# Reviewing nanobody designs against a bacterial antitoxin

The starting design is a nanobody (VHH) of 113 residues, modelled against a bacterial antitoxin with its CDR2 and neighboring framework lying across a patch of helices and loops.

Target sequence: MRWQDHIVATPDTLHGSPRFKGTRIPVSVVLDNLAAGLSPEELYADYPTLPKEAIPAALAYAAELARDRIVPIPAT

Starting design: QVQLQESGGGLVQPGGSLRLSCAASGTTISKNNMGWYRQAPGKERELVASINSHDGTYYAESVEGRFTISRDNVKNTLYLQMNSLKPEDTAMYYCRDISTGSWGQGTQVTVSS

In silico complex, binder last:
């Protein structure tokens, strides 16, 4: 899974917070909801513009953070 | 026991404003993911806005720029400021503590000329 294809950060959107490309949905929102126990079905019902790859991308991004404290986030 | 009580709904003309309140007990909203949902007649309930424990916010595309979610941690109360209201915003609005799965009873918002 190449999370960099789905996650971007730009200074003019969400104050530079990581988000899914083409959306204003922060990666942290997806991770927080998963940690709270929401099913993928519930998550996509709440955030219908999430791409198919959102959950695997968010988890791969978080796993990278868990291994390495500095992770470059694409601007594009 | 988690209890969520919404208030502030009502009838308003297009272009008007309303502020919804959700008083919470049995939970600490500053530590949880909180959300406002709405359900219009004949439609499924949808997430309108959410706020997490670190003040990260999300808004549905249909309300972006018009609605603002916020909370008062001292009063343990969640708010939804709704500006530039449109007839399509007419719905029953529900407060939810997403972290616990608890729902409020809802408050009706009707936008009509």
């Amino acid at each position: 899974m190449r999370w960099q294809d789905h996650i971007v950060a730009t200074p003019d959107t969400l104050h530079g917070s990581p988000r899914f490309k083409g959306t204003r949905i922060p990666v942290s929102v997806v991770l927080d909801n998963l940690a709270a126990g929401l099913s993928p079905e519930e998550l996509y019902a709440d955030y219908p513009t999430l791409p198919k790859e959102a959950i695997p991308a968010a988890l791969a991004y978080a796993a990278e953070l868990a291994r390495d404290r500095i992770v470059p986030i694409p601007a594009t | 026991q988690v209890q969520l009580q919404e208030s502030g709904g009502g009838l308003v003309q297009p272009g008007g404003s309303l502020r919804l309140s959700c008083a919470a007990s049995g939970t600490t909203i500053s530590k949880n993911n909180m959300g406002w949902y709405r359900q219009a007649p004949g439609k499924e309930r949808e997430l309108v806005a959410s706020i997490n424990s670190h003040d990260g916010t999300y808004y549905a595309e249909s309300v972006e720029g018009r609605f603002t979610i916020s909370r008062d941690n001292v009063k343990n109360t969640l708010y939804l400021q709704m500006n530039s209201l449109k007839p399509e915003d007419t719905a029953m609005y529900y407060c939810r503590d997403i972290s616990t799965g608890s729902w409020g009873q809802g408050t009706q918002v009707t936008v009509s000329s």

Residues are numbered sequentially along each chain, not by an antibody scheme. Every structure and every change in binding described here is computed, and none is measured.

In the binder's framework, Tyr37 hydrogen-bonds to and rests against target Asp46, Leu47 lies on target Asp46 and Tyr47, and Glu64 leans on target Arg24 and forms a salt bridge with it. In CDR2, Ser50 hydrogen-bonds to target Tyr47, Asn52 hydrogen-bonds to target Asp32, and Tyr58 covers target Ile25 and Tyr47. From CDR3, Ile98 reaches target Leu38.

Each replacement is made in the binder and judged against the working design, the best one up to that point.

## 1. Ser50Phe

Ser50 in CDR2 hydrogen-bonds to target Tyr47. With phenylalanine there, predicted binding is far weaker, and the starting design stays. No reliable pose emerges. The hydroxyl is gone, and in these surroundings the bulky ring apparently cannot make up for it.

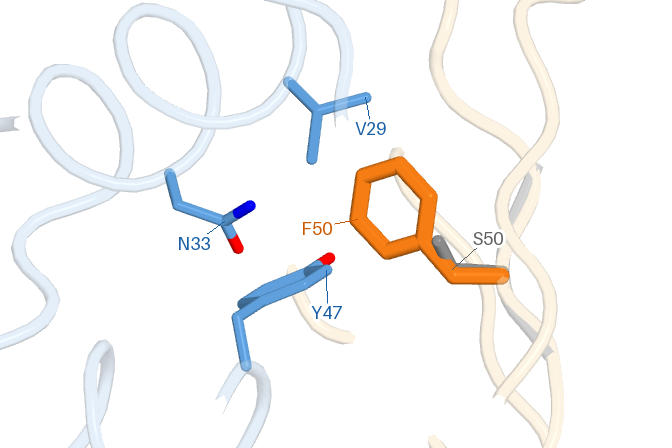
Ser50Phe laid onto the earlier pose near target Val29, Asn33 and Tyr47, with the old side chain gray, the new one orange and target residues blue. Only one of the repeated predictions is pictured each time, with dashes for its possible hydrogen bonds; the discussion ignores those that don't recur across predictions.

## 2. Gly56Thr

Gly56 in CDR2 has no consistent contact with the target. The threonine design comes out ahead in the prediction and becomes the working design. Thr56 rests on Pro26 in a target loop, probably giving the proline ring a small nonpolar partner that glycine cannot offer.

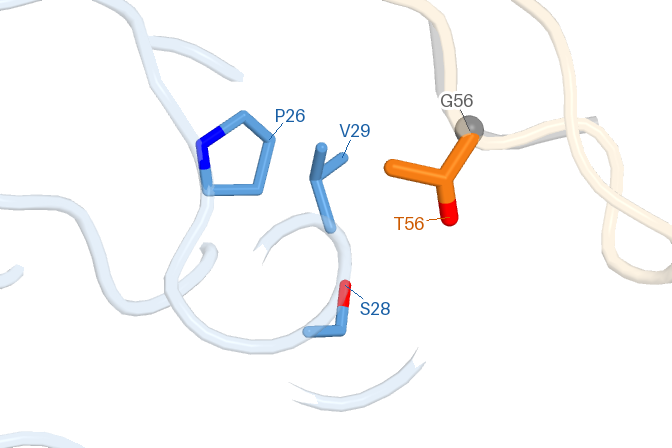
Gly56Thr with target Pro26, Ser28 and Val29.

## 3. Asn52Ser

Asn52 in CDR2 hydrogen-bonds to Asp32 on a target helix. Shortening it to serine is predicted to be beneficial, and the replacement is kept. Ser52 sits against Asp32 without that bond, while the binder's Asn33 gains a hydrogen bond to the Asp32 backbone. The smaller residue may let the helix settle closer to CDR1.

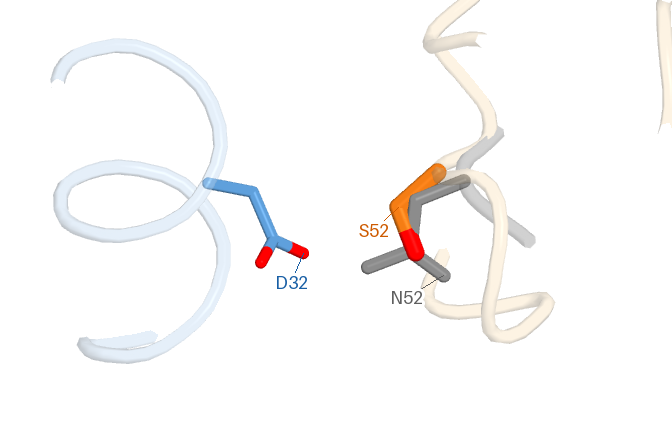
Asn52Ser beside target Asp32.

## 4. Asp55Gly

Asp55, also in CDR2, makes no lasting target contact. Removing its side chain is predicted to be neutral, so aspartate stays. Gly55 finds no partner either, which suggests this position contributes little to the interface.

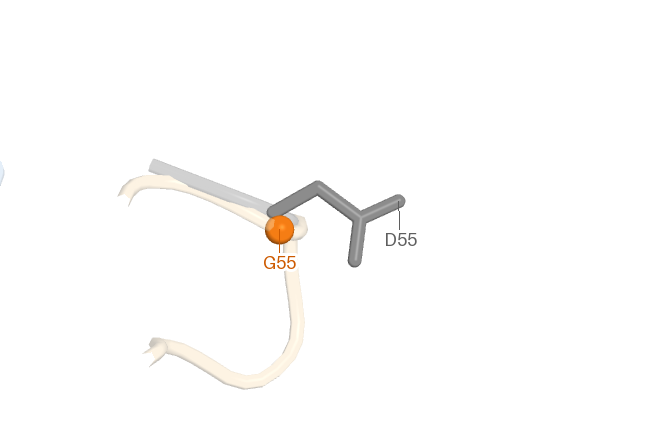
Asp55Gly, with no target residue close enough to draw.

## 5. Ser52Asp

Ser52 lies against target Asp32. The aspartate design is expected to be a much weaker binder and is dropped. It has no dependable pose, plausibly because it places one negative charge directly beside another.

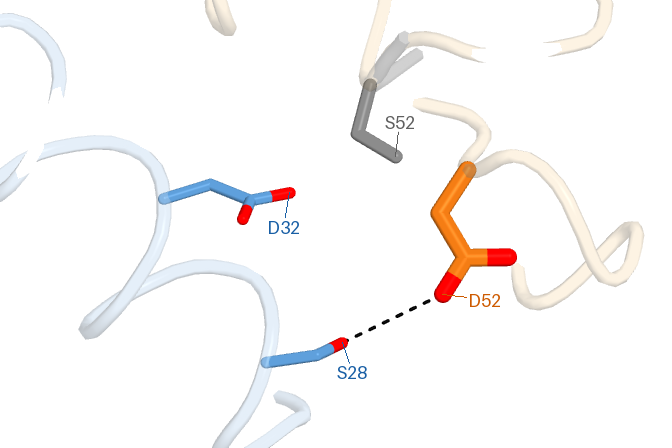
Ser52Asp with target Ser28 and Asp32.

## 6. Tyr58Phe

Tyr58 in CDR2 covers target Ile25 and Tyr47. Phenylalanine leaves predicted binding about the same, and tyrosine is retained. Phe58 touches the same residues, so the ring seems to do the work, with little help from the hydroxyl.

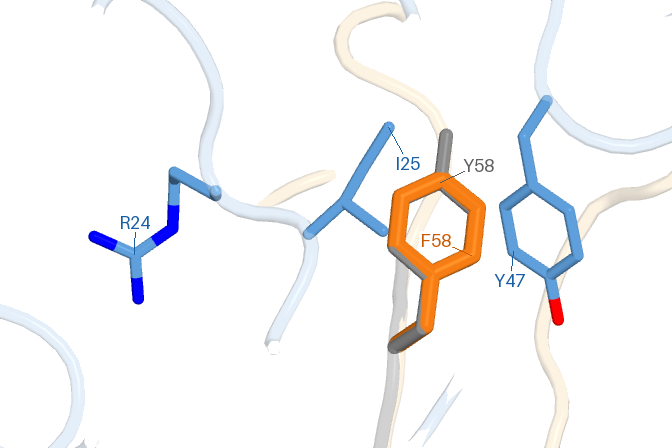
Tyr58Phe with target Arg24, Ile25 and Tyr47.

## 7. Ser50Phe

Ser50 still hydrogen-bonds to target Tyr47, and phenylalanine now enters a design carrying Ser52 and Thr56. Predicted binding is stronger, and this becomes the working design. Phe50 packs against Val29 and Asn33 on the target helix, while binder Glu64 loses its packing against target Arg24.

Burying the ring against the helix probably outweighs the lost hydrogen bond. The contrast with design 1 shows that a replacement depends on its neighbors. Ser52 may make room, or Thr56 may steady the pose, but their roles are not separated.

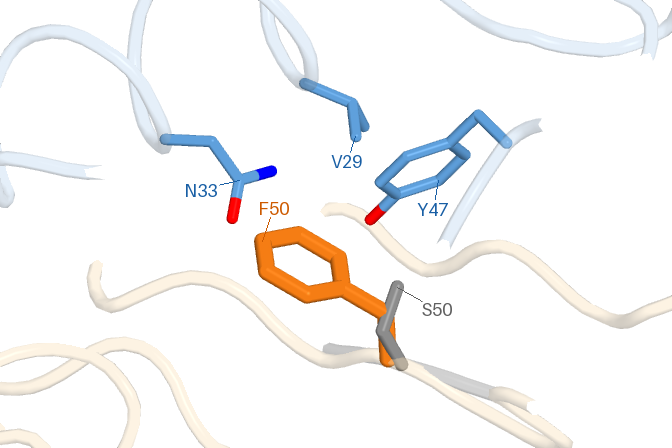
Ser50Phe with target Val29, Asn33 and Tyr47.

## 8. Tyr58Leu

Tyr58 now lies across target Arg24 as well as Ile25 and Tyr47. The leucine design comes out far behind in the prediction and is set aside. Its placement on the target is uncertain. Leucine is hydrophobic, but probably lacks the broad, flat face that tyrosine and phenylalanine share.

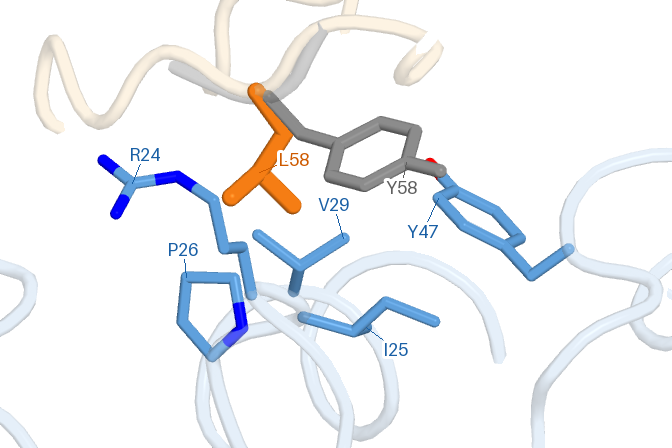
Tyr58Leu laid onto the earlier pose near target Arg24, Ile25, Pro26, Val29 and Tyr47.

## 9. Arg96Tyr

In the working design, Arg96 of CDR3 forms a salt bridge with target Glu42. Tyrosine is predicted to be strongly deleterious, so arginine remains. No convincing complex forms in the model, likely because a neutral ring cannot supply the positive charge that suits this acidic patch.

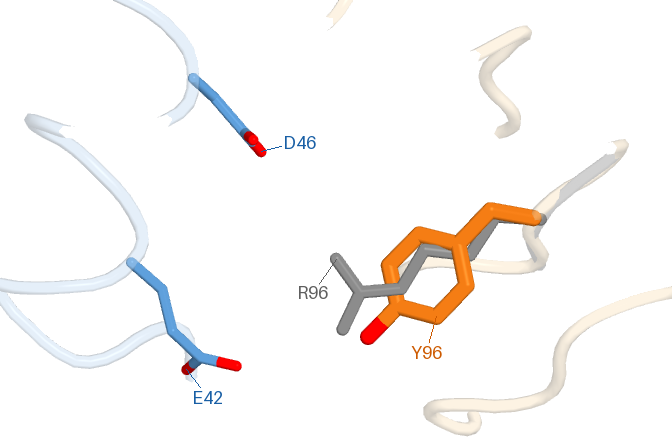
Arg96Tyr laid onto the earlier pose near target Glu42 and Asp46.

## 10. Tyr58Arg

Tyr58 spans target Arg24, Ile25 and Tyr47. With arginine in its place, predicted binding is much weaker, and the working design stands. The pose is unresolved. Losing the aromatic ring is the likely cost, as with leucine, and a positive charge near target Arg24 may add repulsion.

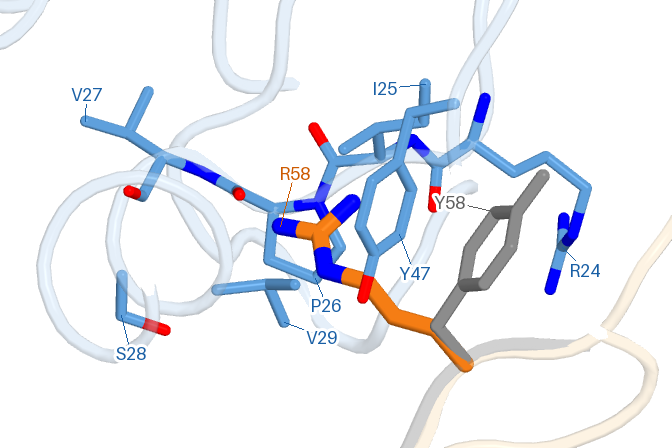
Tyr58Arg laid onto the earlier pose near target Arg24 through Val29 and Tyr47.

## 11. Asn33Gln and Thr57Ser

The binder's Asn33, in CDR1, hydrogen-bonds to the backbone of target Asp32, while Thr57 in CDR2 only grazes target Pro26. The double replacement is expected to give a far weaker binder, and neither change is kept. No trustworthy pose remains. Glutamine's extra length could misplace the amide, but this design cannot assign the loss to either replacement.

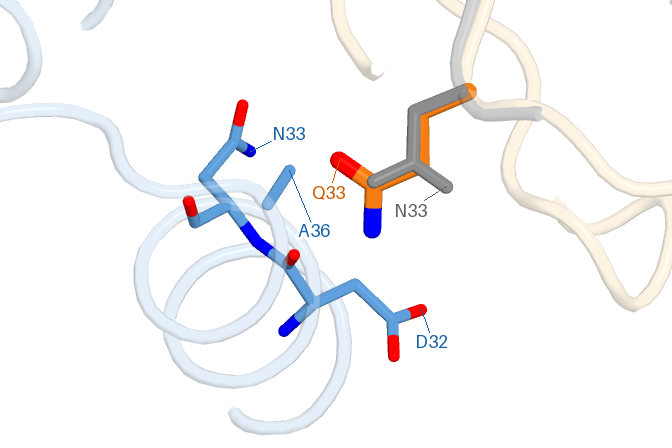
Asn33Gln laid onto the earlier pose near target Asp32, Asn33 and Ala36.

## 12. Asn33Tyr

This time binder Asn33, with its bond to the target Asp32 backbone, is replaced alone. The tyrosine design falls far behind in the prediction and is discarded. It has no settled pose. A large ring probably cannot fit so near the helix or reproduce the short amide's hydrogen bond.

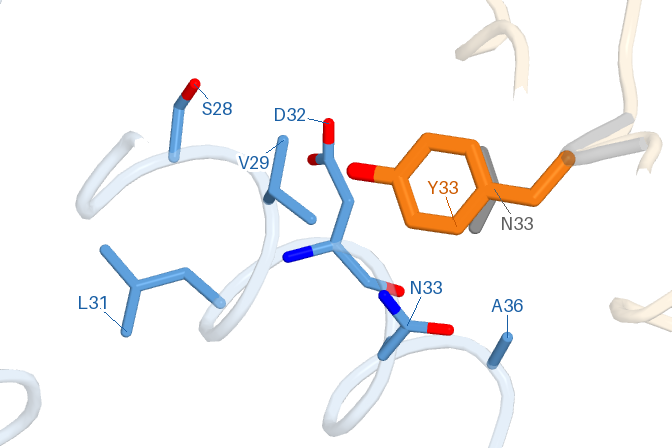
Asn33Tyr laid onto the earlier pose near target Ser28, Val29, Leu31, Asp32, Asn33 and Ala36.

## 13. Thr57Ile

Thr57 makes only glancing contact with target Pro26. Isoleucine is predicted to be neutral, and threonine stays. Ile57 has no regular target contact, so its extra hydrophobic surface seems to go unused.

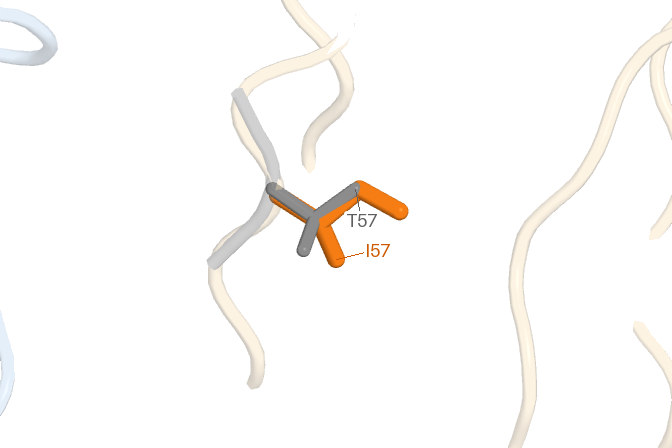
Thr57Ile, with no target residue near enough to show.

## 14. Phe50Met

Phe50 rests on target Val29 and Asn33. The methionine design is expected to be a weaker binder, so phenylalanine is retained. Met50 reaches Val29 but not target Asn33, and binder Tyr58 loses touch with target Arg24. Binder Ser52 gains a hydrogen bond and closer packing with target Asp32, apparently too little to compensate. A slim, flexible chain probably covers the helix less well than a ring.

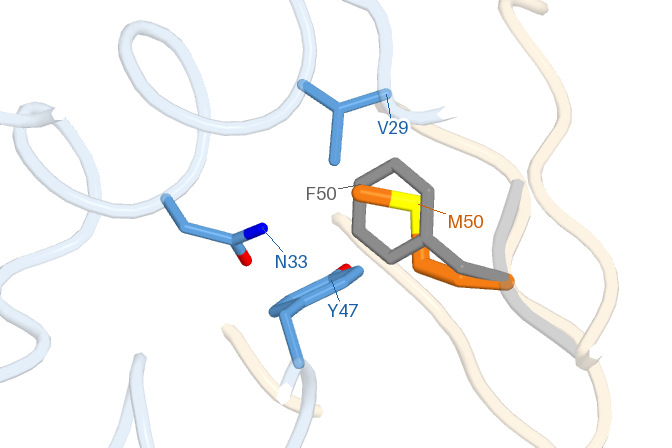
Phe50Met with target Val29, Asn33 and Tyr47.

## 15. Ser99Asn and Gly101Ser

In CDR3, Ser99 just brushes target Ala36, and Gly101 has no persistent target contact. Together the replacements are predicted to be beneficial, and both enter the working design. Asn99 packs against Ala36, while Ser101 stays clear of the target. The longer reach at position 99 is a plausible cause, but Ser101 could shape the loop, and neither is tested alone.

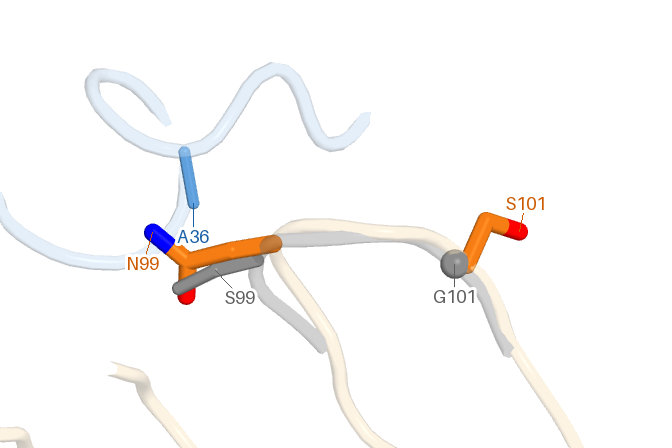
Ser99Asn and Gly101Ser with target Ala36.

## 16. Lys31Thr and Phe50Ser

Lys31 in CDR1 has no stable partner on the target, whereas Phe50 lies on target Val29 and Asn33. With both replaced, predicted binding is weaker, and the pair is not adopted. Thr31 also finds no partner, and Ser50 trades the helix packing for its original hydrogen bond to target Tyr47. The contacts point toward position 50, though the pair alone cannot establish that.

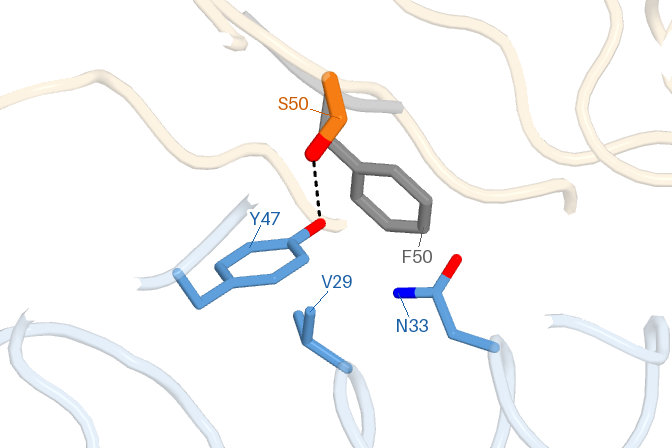
Phe50Ser with target Val29, Asn33 and Tyr47.

## 17. Phe50Ser

Here Lys31 is left alone, and only Phe50, which covers target Val29 and Asn33, changes. The design comes out behind in the prediction, so Phe50 stays. Ser50 again bonds to target Tyr47. This replacement is enough to account for the setback in design 16, and suggests that ring packing is worth more than the hydrogen bond in these surroundings.

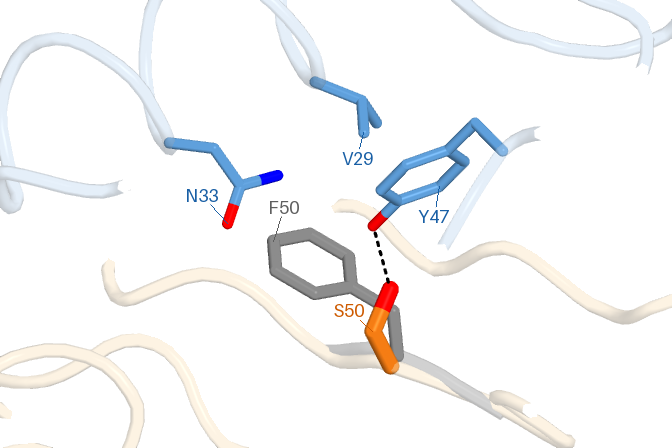
Phe50Ser alone, with target Val29, Asn33 and Tyr47.

## 18. Phe50Leu and Ser52Tyr

Phe50 sits against target Val29 and Asn33, and Ser52 now touches target Asp32 only lightly. The combination is predicted to be highly deleterious and is not carried forward. No credible pose is found. Leucine may cover too little of the helix, or tyrosine may crowd Asp32, and the two effects cannot be told apart.

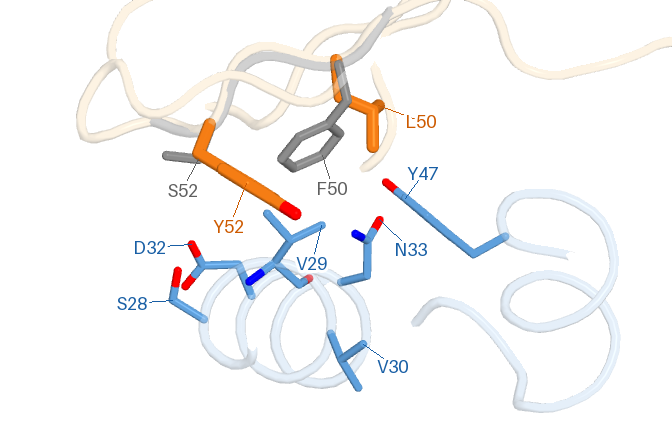
Phe50Leu and Ser52Tyr laid onto the earlier pose near target Ser28, Val29, Val30, Asp32, Asn33 and Tyr47.

## 19. Asn33Lys

Binder Asn33 holds the backbone of target Asp32 through a hydrogen bond. Lysine makes predicted binding far weaker, and asparagine remains. The model cannot place this design with confidence. Although a positive charge might seem to suit Asp32, the existing bond is to the backbone, and lysine, like glutamine and tyrosine, is probably too long for it.

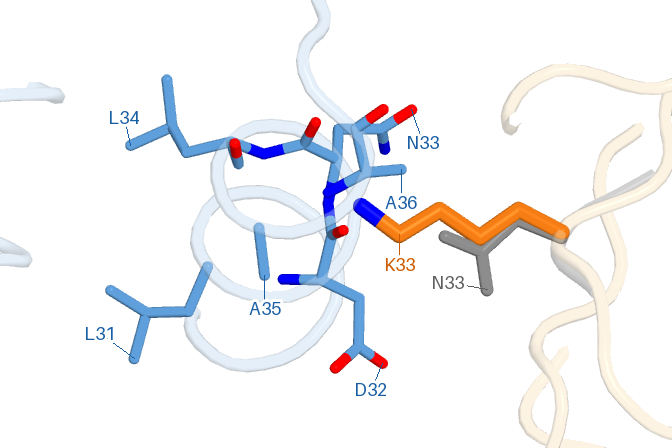
Asn33Lys laid onto the earlier pose near target Leu31 through Ala36.

## The final design

The best overall is design 15, which carries Ser50Phe, Asn52Ser, Gly56Thr, Ser99Asn and Gly101Ser. It is expected to be a far stronger binder than the starting design, and its interface is predicted with confidence.

Final sequence: QVQLQESGGGLVQPGGSLRLSCAASGTTISKNNMGWYRQAPGKERELVAFISSHDTTYYAESVEGRFTISRDNVKNTLYLQMNSLKPEDTAMYYCRDINTSSWGQGTQVTVSS

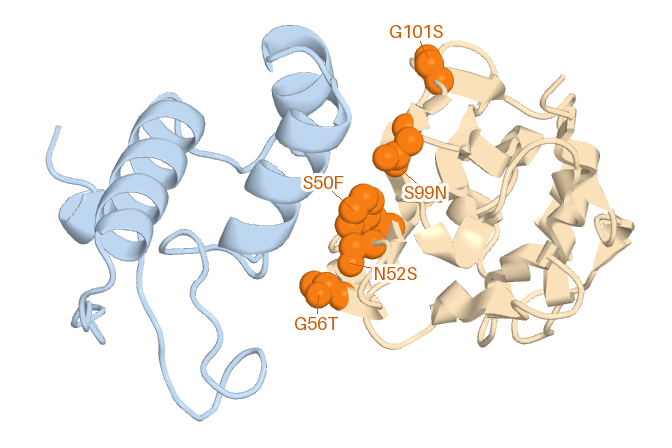
The whole final complex, with the target pale blue, the binder pale orange and side chains that differ from the start as orange spheres.

## What this target wants from a binder

Along the target helix, the predictions favor phenylalanine at binder position 50 over serine or methionine, covering target Val29 and Asn33. That preference appears only with Ser52 and Thr56 in place. Beside target Asp32 they favor a small, uncharged residue at binder position 52, and asparagine at binder position 33 to bond to the backbone. Binder Asn99 extends the contact to target Ala36, though its predicted benefit is seen only together with Ser101.

On the target's loops, the predictions favor threonine over glycine at binder position 56, against target Pro26, and an aromatic ring at position 58, over target Arg24, Ile25 and Tyr47. At the acidic patch they favor binder Arg96, which in the final design forms salt bridges with target Glu42 and Asp46. Framework residues Tyr37, Leu47 and Glu64 maintain contacts with target Asp46, Tyr47 and Arg24, but no alternatives are tested there.

The changes to avoid, according to the predictions, are longer side chains at binder position 33, a negative charge at 52, loss of the ring at 58, and exchanging the charge at 96 for a neutral ring. The single replacements at 55 and 57, on the margin of the interface, make little predicted difference.